# Fitting a nanobody to an anti-sigma factor antagonist

How do you grip a patch of protein that mixes oily side chains, small alanines and glycines, and polar groups? Nonpolar surface favors being covered, but a buried charge or hydrogen-bonding group needs a partner to replace the water it loses. A largely helical site on the anti-sigma factor antagonist of Amycolatopsis thermoflava poses this problem.

The target: MEGSERQREWPQDVWDVAAVTVEHVDTIVVVTARGDFDLVTVPRLRAALAQALAGEPSPAVLVVDLTEVTFFGAAAMAALLEAGEIGGESTELRLAASEQSQRFLRIGGLDQIFTLYRSLEGALST

The starting nanobody: EVQLVESGGGVVQPGGSLRLSCVASRIITDSDIMAWYRQTPGNQRDWLATILSGNIAVYADSVKGRFTVSRDNAKNTVYLQMNSLRPEDTALYYCRDFRRKYWGQGTLVTVSS

Predicted starting complex, target first:
Amino acid sequence: MEGSERQREWPQDVWDVAAVTVEHVDTIVVVTARGDFDLVTVPRLRAALAQALAGEPSPAVLVVDLTEVTFFGAAAMAALLEAGEIGGESTELRLAASEQSQRFLRIGGLDQIFTLYRSLEGALST
Amino acid sequence: EVQLVESGGGVVQPGGSLRLSCVASRIITDSDIMAWYRQTPGNQRDWLATILSGNIAVYADSVKGRFTVSRDNAKNTVYLQMNSLRPEDTALYYCRDFRRKYWGQGTLVTVSS
């Protein structure tokens, strides 16, 4: 019965409207998100943020690259707030966001909480 | 100096309801971000709910559907309505002004049978 192994082949970005990856760039962890993040898709983002913050030692800087995000709803804002709390004073959380995604963040006031950068390069080069 | 004063805690039975209040010593507007947390002895503070700019409310999964955050800017007050309370909701509850990183003194909620 080979049918049970097909479940391991469903990459989340193939039939999902959202994709999330985690990368290490020197001492900075980068979580990259693409697509729409609503109540259904946010668990992937939340899991990636938790994974990024669980490193030993926890990262001094976590960059969340939202530049290819097309929708960022209240559930996604909650995930970022949770990540900020997990990181505490140990991890600086930076957001890279396109002009479109910055608008979503500013409507919620997240620019009052997090530093927004216009590009991933900007968020990395401090 | 900004002060936040939580109140409304108390002892309730499982399934009960409480409304917590957080009064700020400054004027609160719809652009302010305010949040509720709780803490049990020996544990980190748990985030519960945030009211964002534009009165967008967001919740932790553990309280979604049971807790509601709101504000009344005329009274410089943020509320946490807690319904369907459970023994694991027993904790010291804090409000927070996100921009200024200020905490209140907390108000104790005990849910016991």

Every structure here is computed, and every verdict on binding rests on a prediction rather than a measurement. Numbering runs sequentially along each chain, not by an antibody scheme. Each mutant is made from, and compared with, the current lead, initially the starting nanobody. Swapped residues are always the binder's.

## Leu52 to Phe, Phe98 to Leu

Leu52 in CDR2 rests on the target's Met77, Leu81 and Gly108; Phe98 in CDR3 meets its Leu81 and Ile113. What happens with phenylalanine in place of Leu52 and leucine in place of Phe98?

Result: The mutant comes out behind in the prediction, with no reliable pose. Both positions stay nonpolar, so shape may matter, though either swap could be responsible.

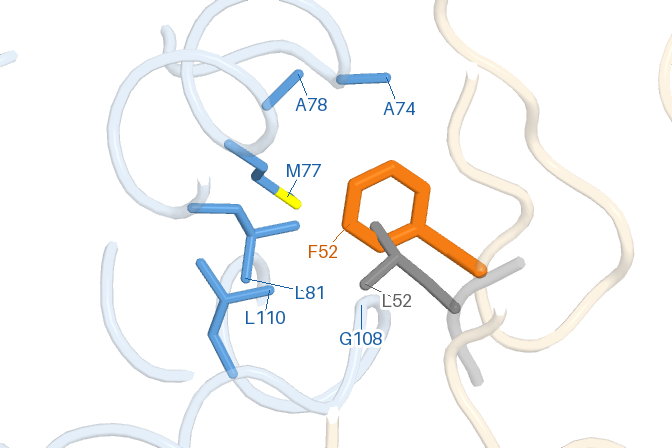
Phenylalanine at 52 near the target's Met77 and Leu81, with the old side chain gray, the new one orange and target residues blue. Only one of the repeated predictions is pictured each time, with dashes for its possible hydrogen bonds; a bond that most other predictions lack is treated as absent in the text.

## Ser31 to Gly, Leu52 to Arg

In CDR1, the backbone of Ser31 hydrogen-bonds to the target's Gln112. How does glycine in place of Ser31 fare alongside arginine in place of Leu52, the neighbor of the target's Met77 and Leu81?

Result: A large predicted loss, and the pose is uncertain. Glycine may loosen the loop, while arginine brings charge to an oily surface.

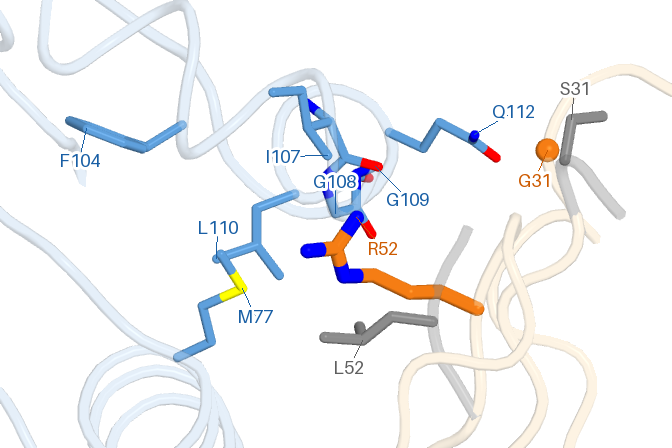
Gly31 and Arg52, overlaid on the lead's pose, with the target's Met77, Gly108 and Gln112.

## Gly54 to Val

Gly54 in CDR2 only grazes the target's Ile107. What does valine in place of Gly54 do?

Result: This mutant is a poorer predicted binder, without a dependable pose. Glycine allows backbone angles that valine resists, and the loop may need them.

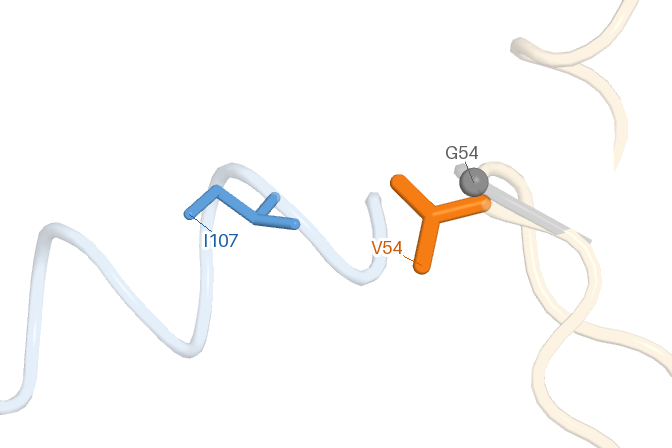
Valine at 54 with the target's Ile107.

## Ile33 to Tyr, Arg99 to Tyr

Ile33 in CDR1 lies against the target's Gly109, Gln112 and Ile113, while Arg99 in CDR3 brushes that Gln112. What about tyrosine in place of each?

Result: Binding is less likely, by the model, which cannot place the nanobody with confidence. Two large rings may crowd this corner.

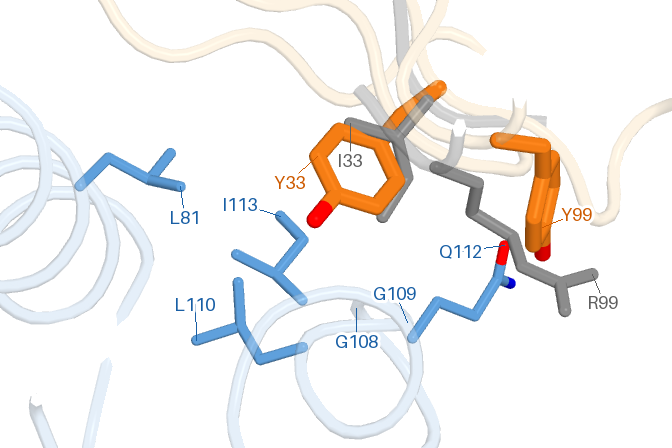
Tyr33 and Tyr99, overlaid on the lead's pose, with the target's Gly109, Gln112 and Ile113.

## Leu52 to Ala, Ser53 to Gln

Ser53, next to Leu52, touches the target's Gly108, bonds to it backbone to backbone, and hydrogen-bonds to its Gln112. Suppose we put alanine in place of Leu52 and glutamine in place of Ser53?

Result: The mutant is predicted to bind more weakly, and its placement is unclear. Alanine probably covers less of the target's Met77 and Leu81, though glutamine may share the blame.

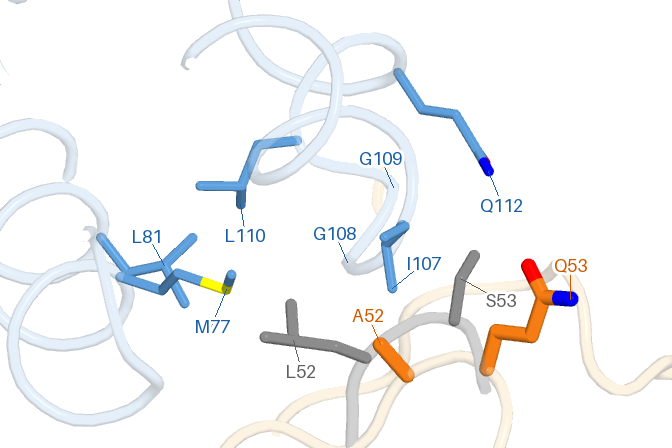
Ala52 and Gln53, overlaid on the lead's pose, with the target's Met77, Leu81 and Gly108.

## Leu52 to Arg

Leu52 covers the target's Met77, Leu81 and Gly108. What does arginine in place of Leu52 do alone?

Result: It falls far behind in the prediction, with no trustworthy pose. This swap suffices for a large loss without glycine at 31, probably because the nonpolar patch offers its charge no partner.

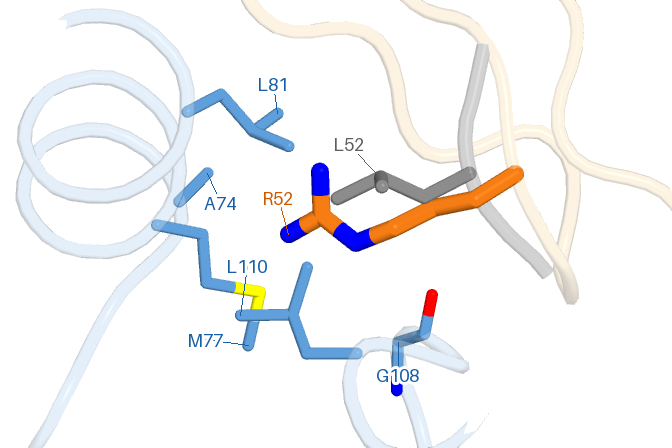
Arg52, overlaid on the lead's pose, with the target's Met77, Leu81 and Gly108.

## Ser53 to Pro, Asn55 to Phe

Ser53 bonds to the target's Gly108 and Gln112; Asn55 makes no lasting contact. What follows from proline in place of Ser53 and phenylalanine in place of Asn55?

Result: A predicted loss, with the pose unresolved. Proline lacks a backbone NH and restricts the loop, which could disturb the bond to the target's Gly108. The phenylalanine's share is unknown.

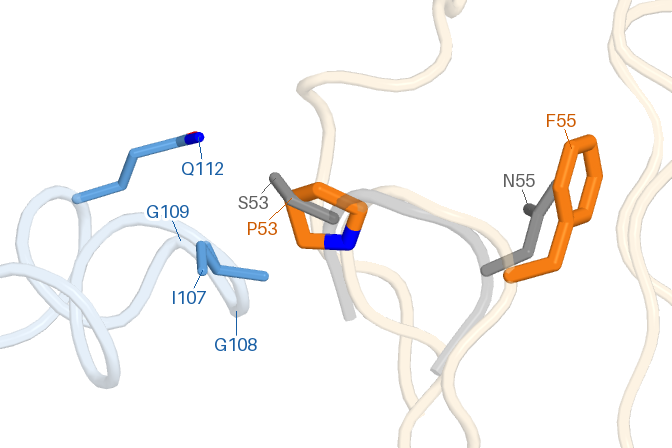
Pro53 and Phe55, overlaid on the lead's pose, with the target's Gly108 and Gln112.

## Ser53 to Tyr, Arg99 to Ile

Ser53 sits against the target's Gly108 and bonds to its Gln112, which Arg99 just reaches. How do tyrosine in place of Ser53 and isoleucine in place of Arg99 fare?

Result: The pair makes a poorer predicted binder, with no firm pose. Tyrosine may be too bulky so near the target's backbone, but the swaps are not separated here.

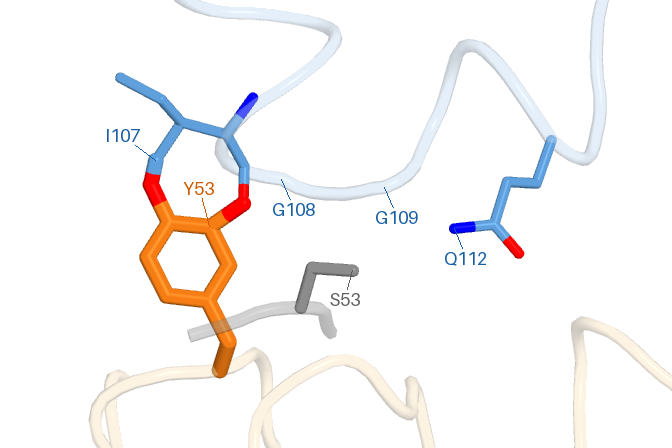
Tyrosine at 53 with the target's Gly108, Gly109 and Gln112.

## Val58 to Phe

Val58 in CDR2 rests on the target's Ala74 and Ala78. What comes of phenylalanine in place of Val58?

Result: The mutant is less likely to bind, by the model, and no convincing pose emerges. Small alanines let a helix approach closely, probably leaving little room for a ring.

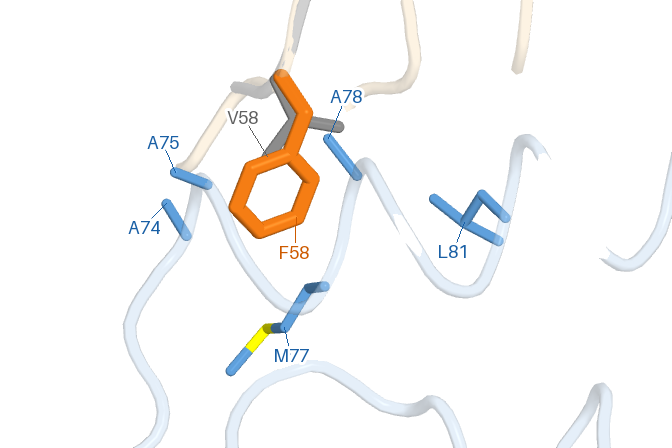
Phe58, overlaid on the lead's pose, with the target's Ala74 and Ala78.

## Gly54 to Asp, Arg96 to Phe

Gly54 skims the target's Ile107, and Arg96 in CDR3 forms a salt bridge with its Glu85. What if we put aspartate in place of Gly54 and phenylalanine in place of Arg96?

Result: Predicted binding weakens, and the pose is doubtful. Phenylalanine cannot pair with a carboxylate, and losing glycine may again strain the loop.

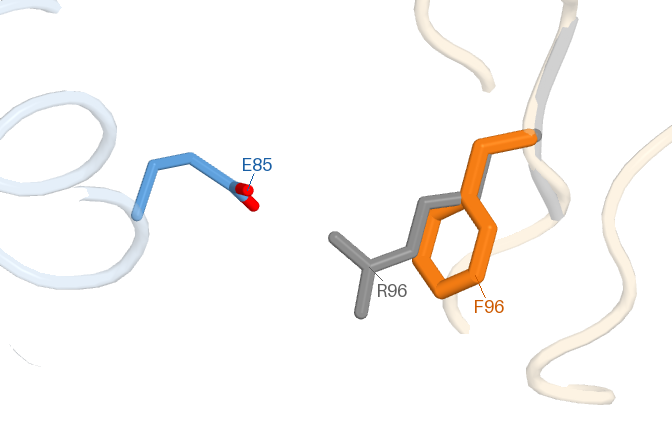
Phe96, overlaid on the lead's pose, with the target's Glu85.

## Ser31 to Asn

Ser31 holds the target's Gln112 through its backbone. What does asparagine in place of Ser31 do?

Result: The mutant comes out ahead in the prediction and becomes the current lead. The backbone bond persists. Leu52 gains the target's Ala74 but loses its Gly108, and Arg99 now hydrogen-bonds to its Gln112. Ile33 leaves that glutamine, and framework Tyr37 loses a hydrogen bond to the target's Glu85. These mixed shifts do not clearly explain the gain.

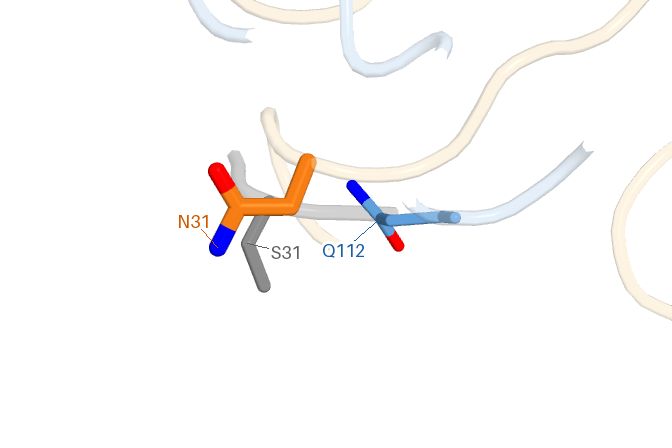
Asparagine at 31 with the target's Gln112.

## Asn31 to Arg, Leu52 to Pro

Asn31 bonds to the target's Gln112, and Leu52 now rests on its Ala74 and Met77. What about arginine in place of Asn31 and proline in place of Leu52?

Result: This mutant is far less likely to bind, by the model, and lacks a credible pose. Proline may distort CDR2 while giving up leucine's reach; arginine's part is untested.

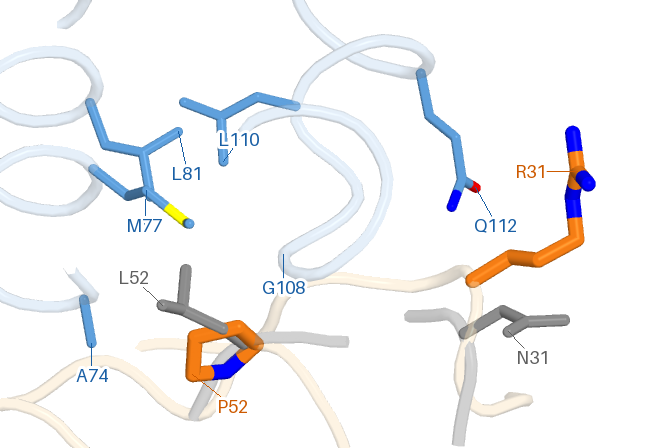
Arg31 and Pro52, overlaid on the lead's pose, with the target's Ala74, Met77 and Gln112.

## Leu52 to Tyr, Arg96 to Thr

Leu52 meets the target's Ala74 and Met77, while Arg96 lies against its Glu85 in a salt bridge. What happens with tyrosine in place of Leu52 and threonine in place of Arg96?

Result: The predicted loss is large, and the model settles on no pose. Tyrosine may overfill the space, and threonine is uncharged and probably too short to reach the glutamate.

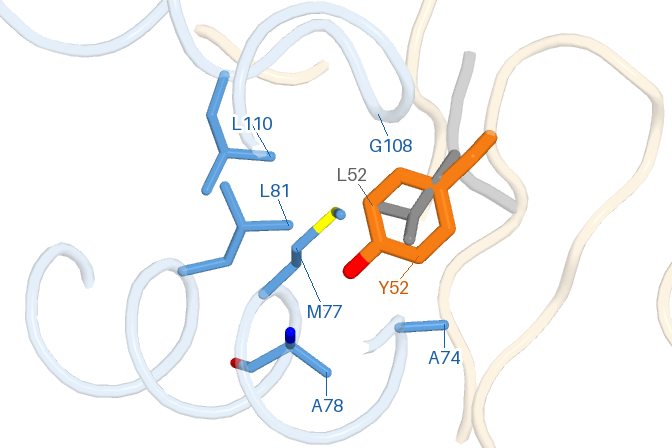
Tyr52, overlaid on the lead's pose, with the target's Ala74, Met77 and Leu81.

## Leu52 to Asn, Phe98 to Ile

Leu52 touches the target's Ala74 and Met77, and Phe98 spans its Leu81, Glu85 and Ile113. How do asparagine in place of Leu52 and isoleucine in place of Phe98 fare?

Result: The mutant is predicted to bind much more weakly, its placement uncertain. Asparagine is near leucine in size but polar, and isoleucine lacks the ring's breadth; either could matter.

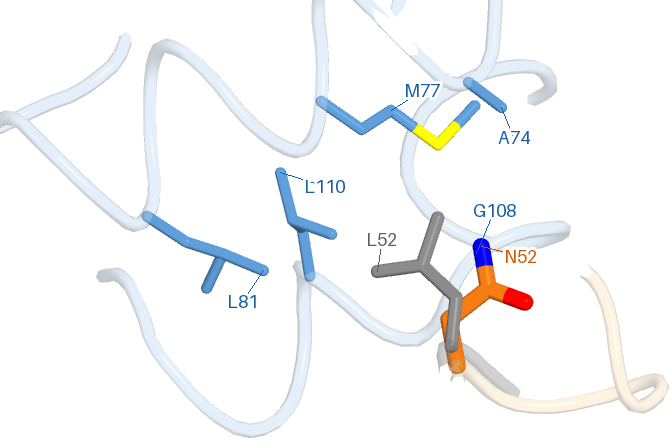
Asn52, overlaid on the lead's pose, with the target's Ala74, Met77 and Leu81.

## Thr50 to Leu

Thr50 in CDR2 now makes only glancing contact with the target's Leu81. What does leucine in place of Thr50 do?

Result: A large predicted gain makes this the current lead. Leu50 presses on the target's Ala78 and Leu81. Ile33 also reaches that Leu81 and Leu52 regains the target's Gly108, while framework Trp47 loses its contact with the target's Glu82. The longer, nonpolar side chain probably fills space that threonine leaves open.

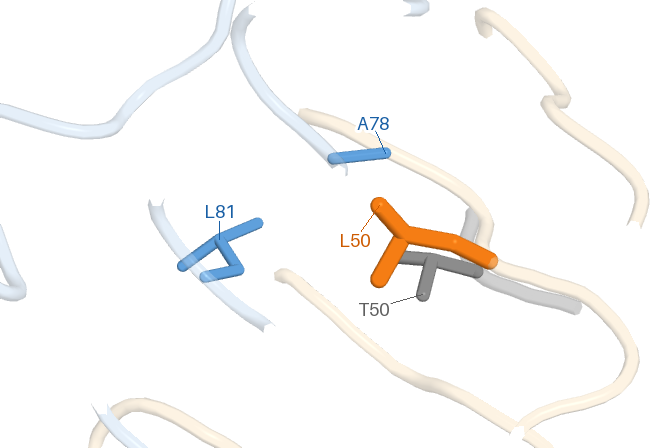
Leucine at 50 with the target's Ala78 and Leu81.

## Arg96 to His

Arg96 makes a salt bridge with the target's Glu85. What comes of histidine in place of Arg96?

Result: The prediction is about level, so the lead keeps arginine. His96 touches the glutamate and hydrogen-bonds to it, suggesting that a polar partner can serve without a salt bridge.

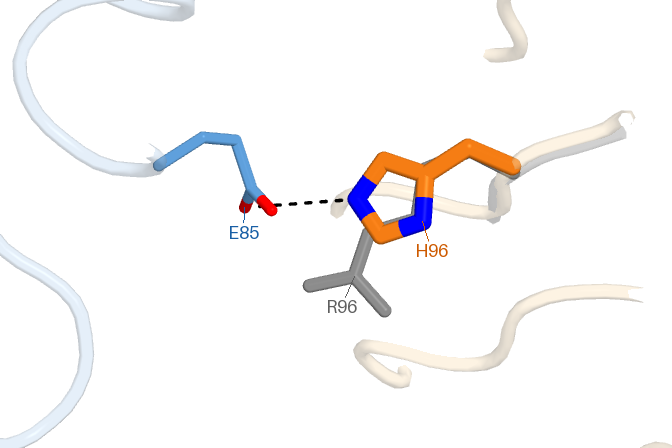
Histidine at 96 with the target's Glu85.

## Ser53 to Val, Arg99 to Ile

Ser53 touches the target's Gly108 and shares a backbone bond with it; Arg99 hydrogen-bonds to its Gln112. What about valine in place of Ser53 and isoleucine in place of Arg99?

Result: The mutant is predicted to bind more tightly and becomes the current lead. Val53 keeps the backbone bond and covers the target's Gly108 and Gly109. Ile99 trades the hydrogen bond for packing against the target's Gln112 and Ile113, while Ile33 loses touch with its Leu81. Added nonpolar contact probably helps, but neither swap earns the credit alone. Ile99 also appears in the losing Tyr53 mutant, so its company may matter.

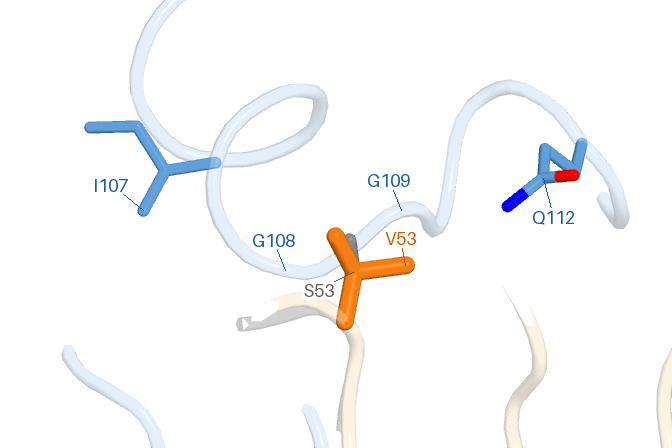
Valine at 53 with the target's Gly108 and Gly109.

## What the target wants

The best design carries Asn31, Leu50, Val53 and Ile99. It is a far better predicted binder than the start, with a confidently modelled interface.

Its sequence: EVQLVESGGGVVQPGGSLRLSCVASRIITDNDIMAWYRQTPGNQRDWLALILVGNIAVYADSVKGRFTVSRDNAKNTVYLQMNSLRPEDTALYYCRDFIRKYWGQGTLVTVSS

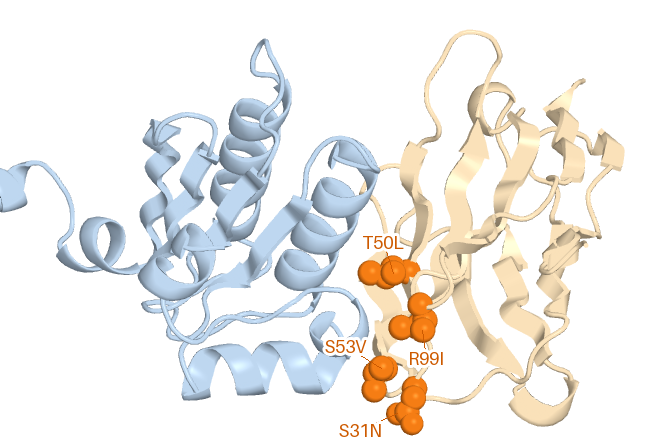
The final complex, target pale blue and binder pale orange, with side chains that differ from the start as orange spheres.

The predictions favor medium-sized aliphatic side chains over the target's Ala74, Met77, Ala78 and Leu81, supplied by the binder's Leu50, Leu52 and Val58. Leucine at 50 gives the largest single predicted gain, and every mutant replacing Leu52 falls behind. The binder's Trp47 and Phe98 extend this cover to the target's Glu82 and Glu85, respectively.

Around the target's Gly108, Gly109, Gln112 and Ile113, they favor compact nonpolar residues, the binder's Ile33, Val53 and Ile99, with backbone hydrogen bonds from Asn31 and Val53. The target's Glu85 appears to want a polar partner, either arginine or histidine at binder position 96.

On the binder, single swaps argue against arginine at 52, phenylalanine at 58 and valine at 54, where glycine is best kept. Paired swaps warn less firmly against rings at 33, 52 and 53, proline in CDR2, and smaller side chains at 98.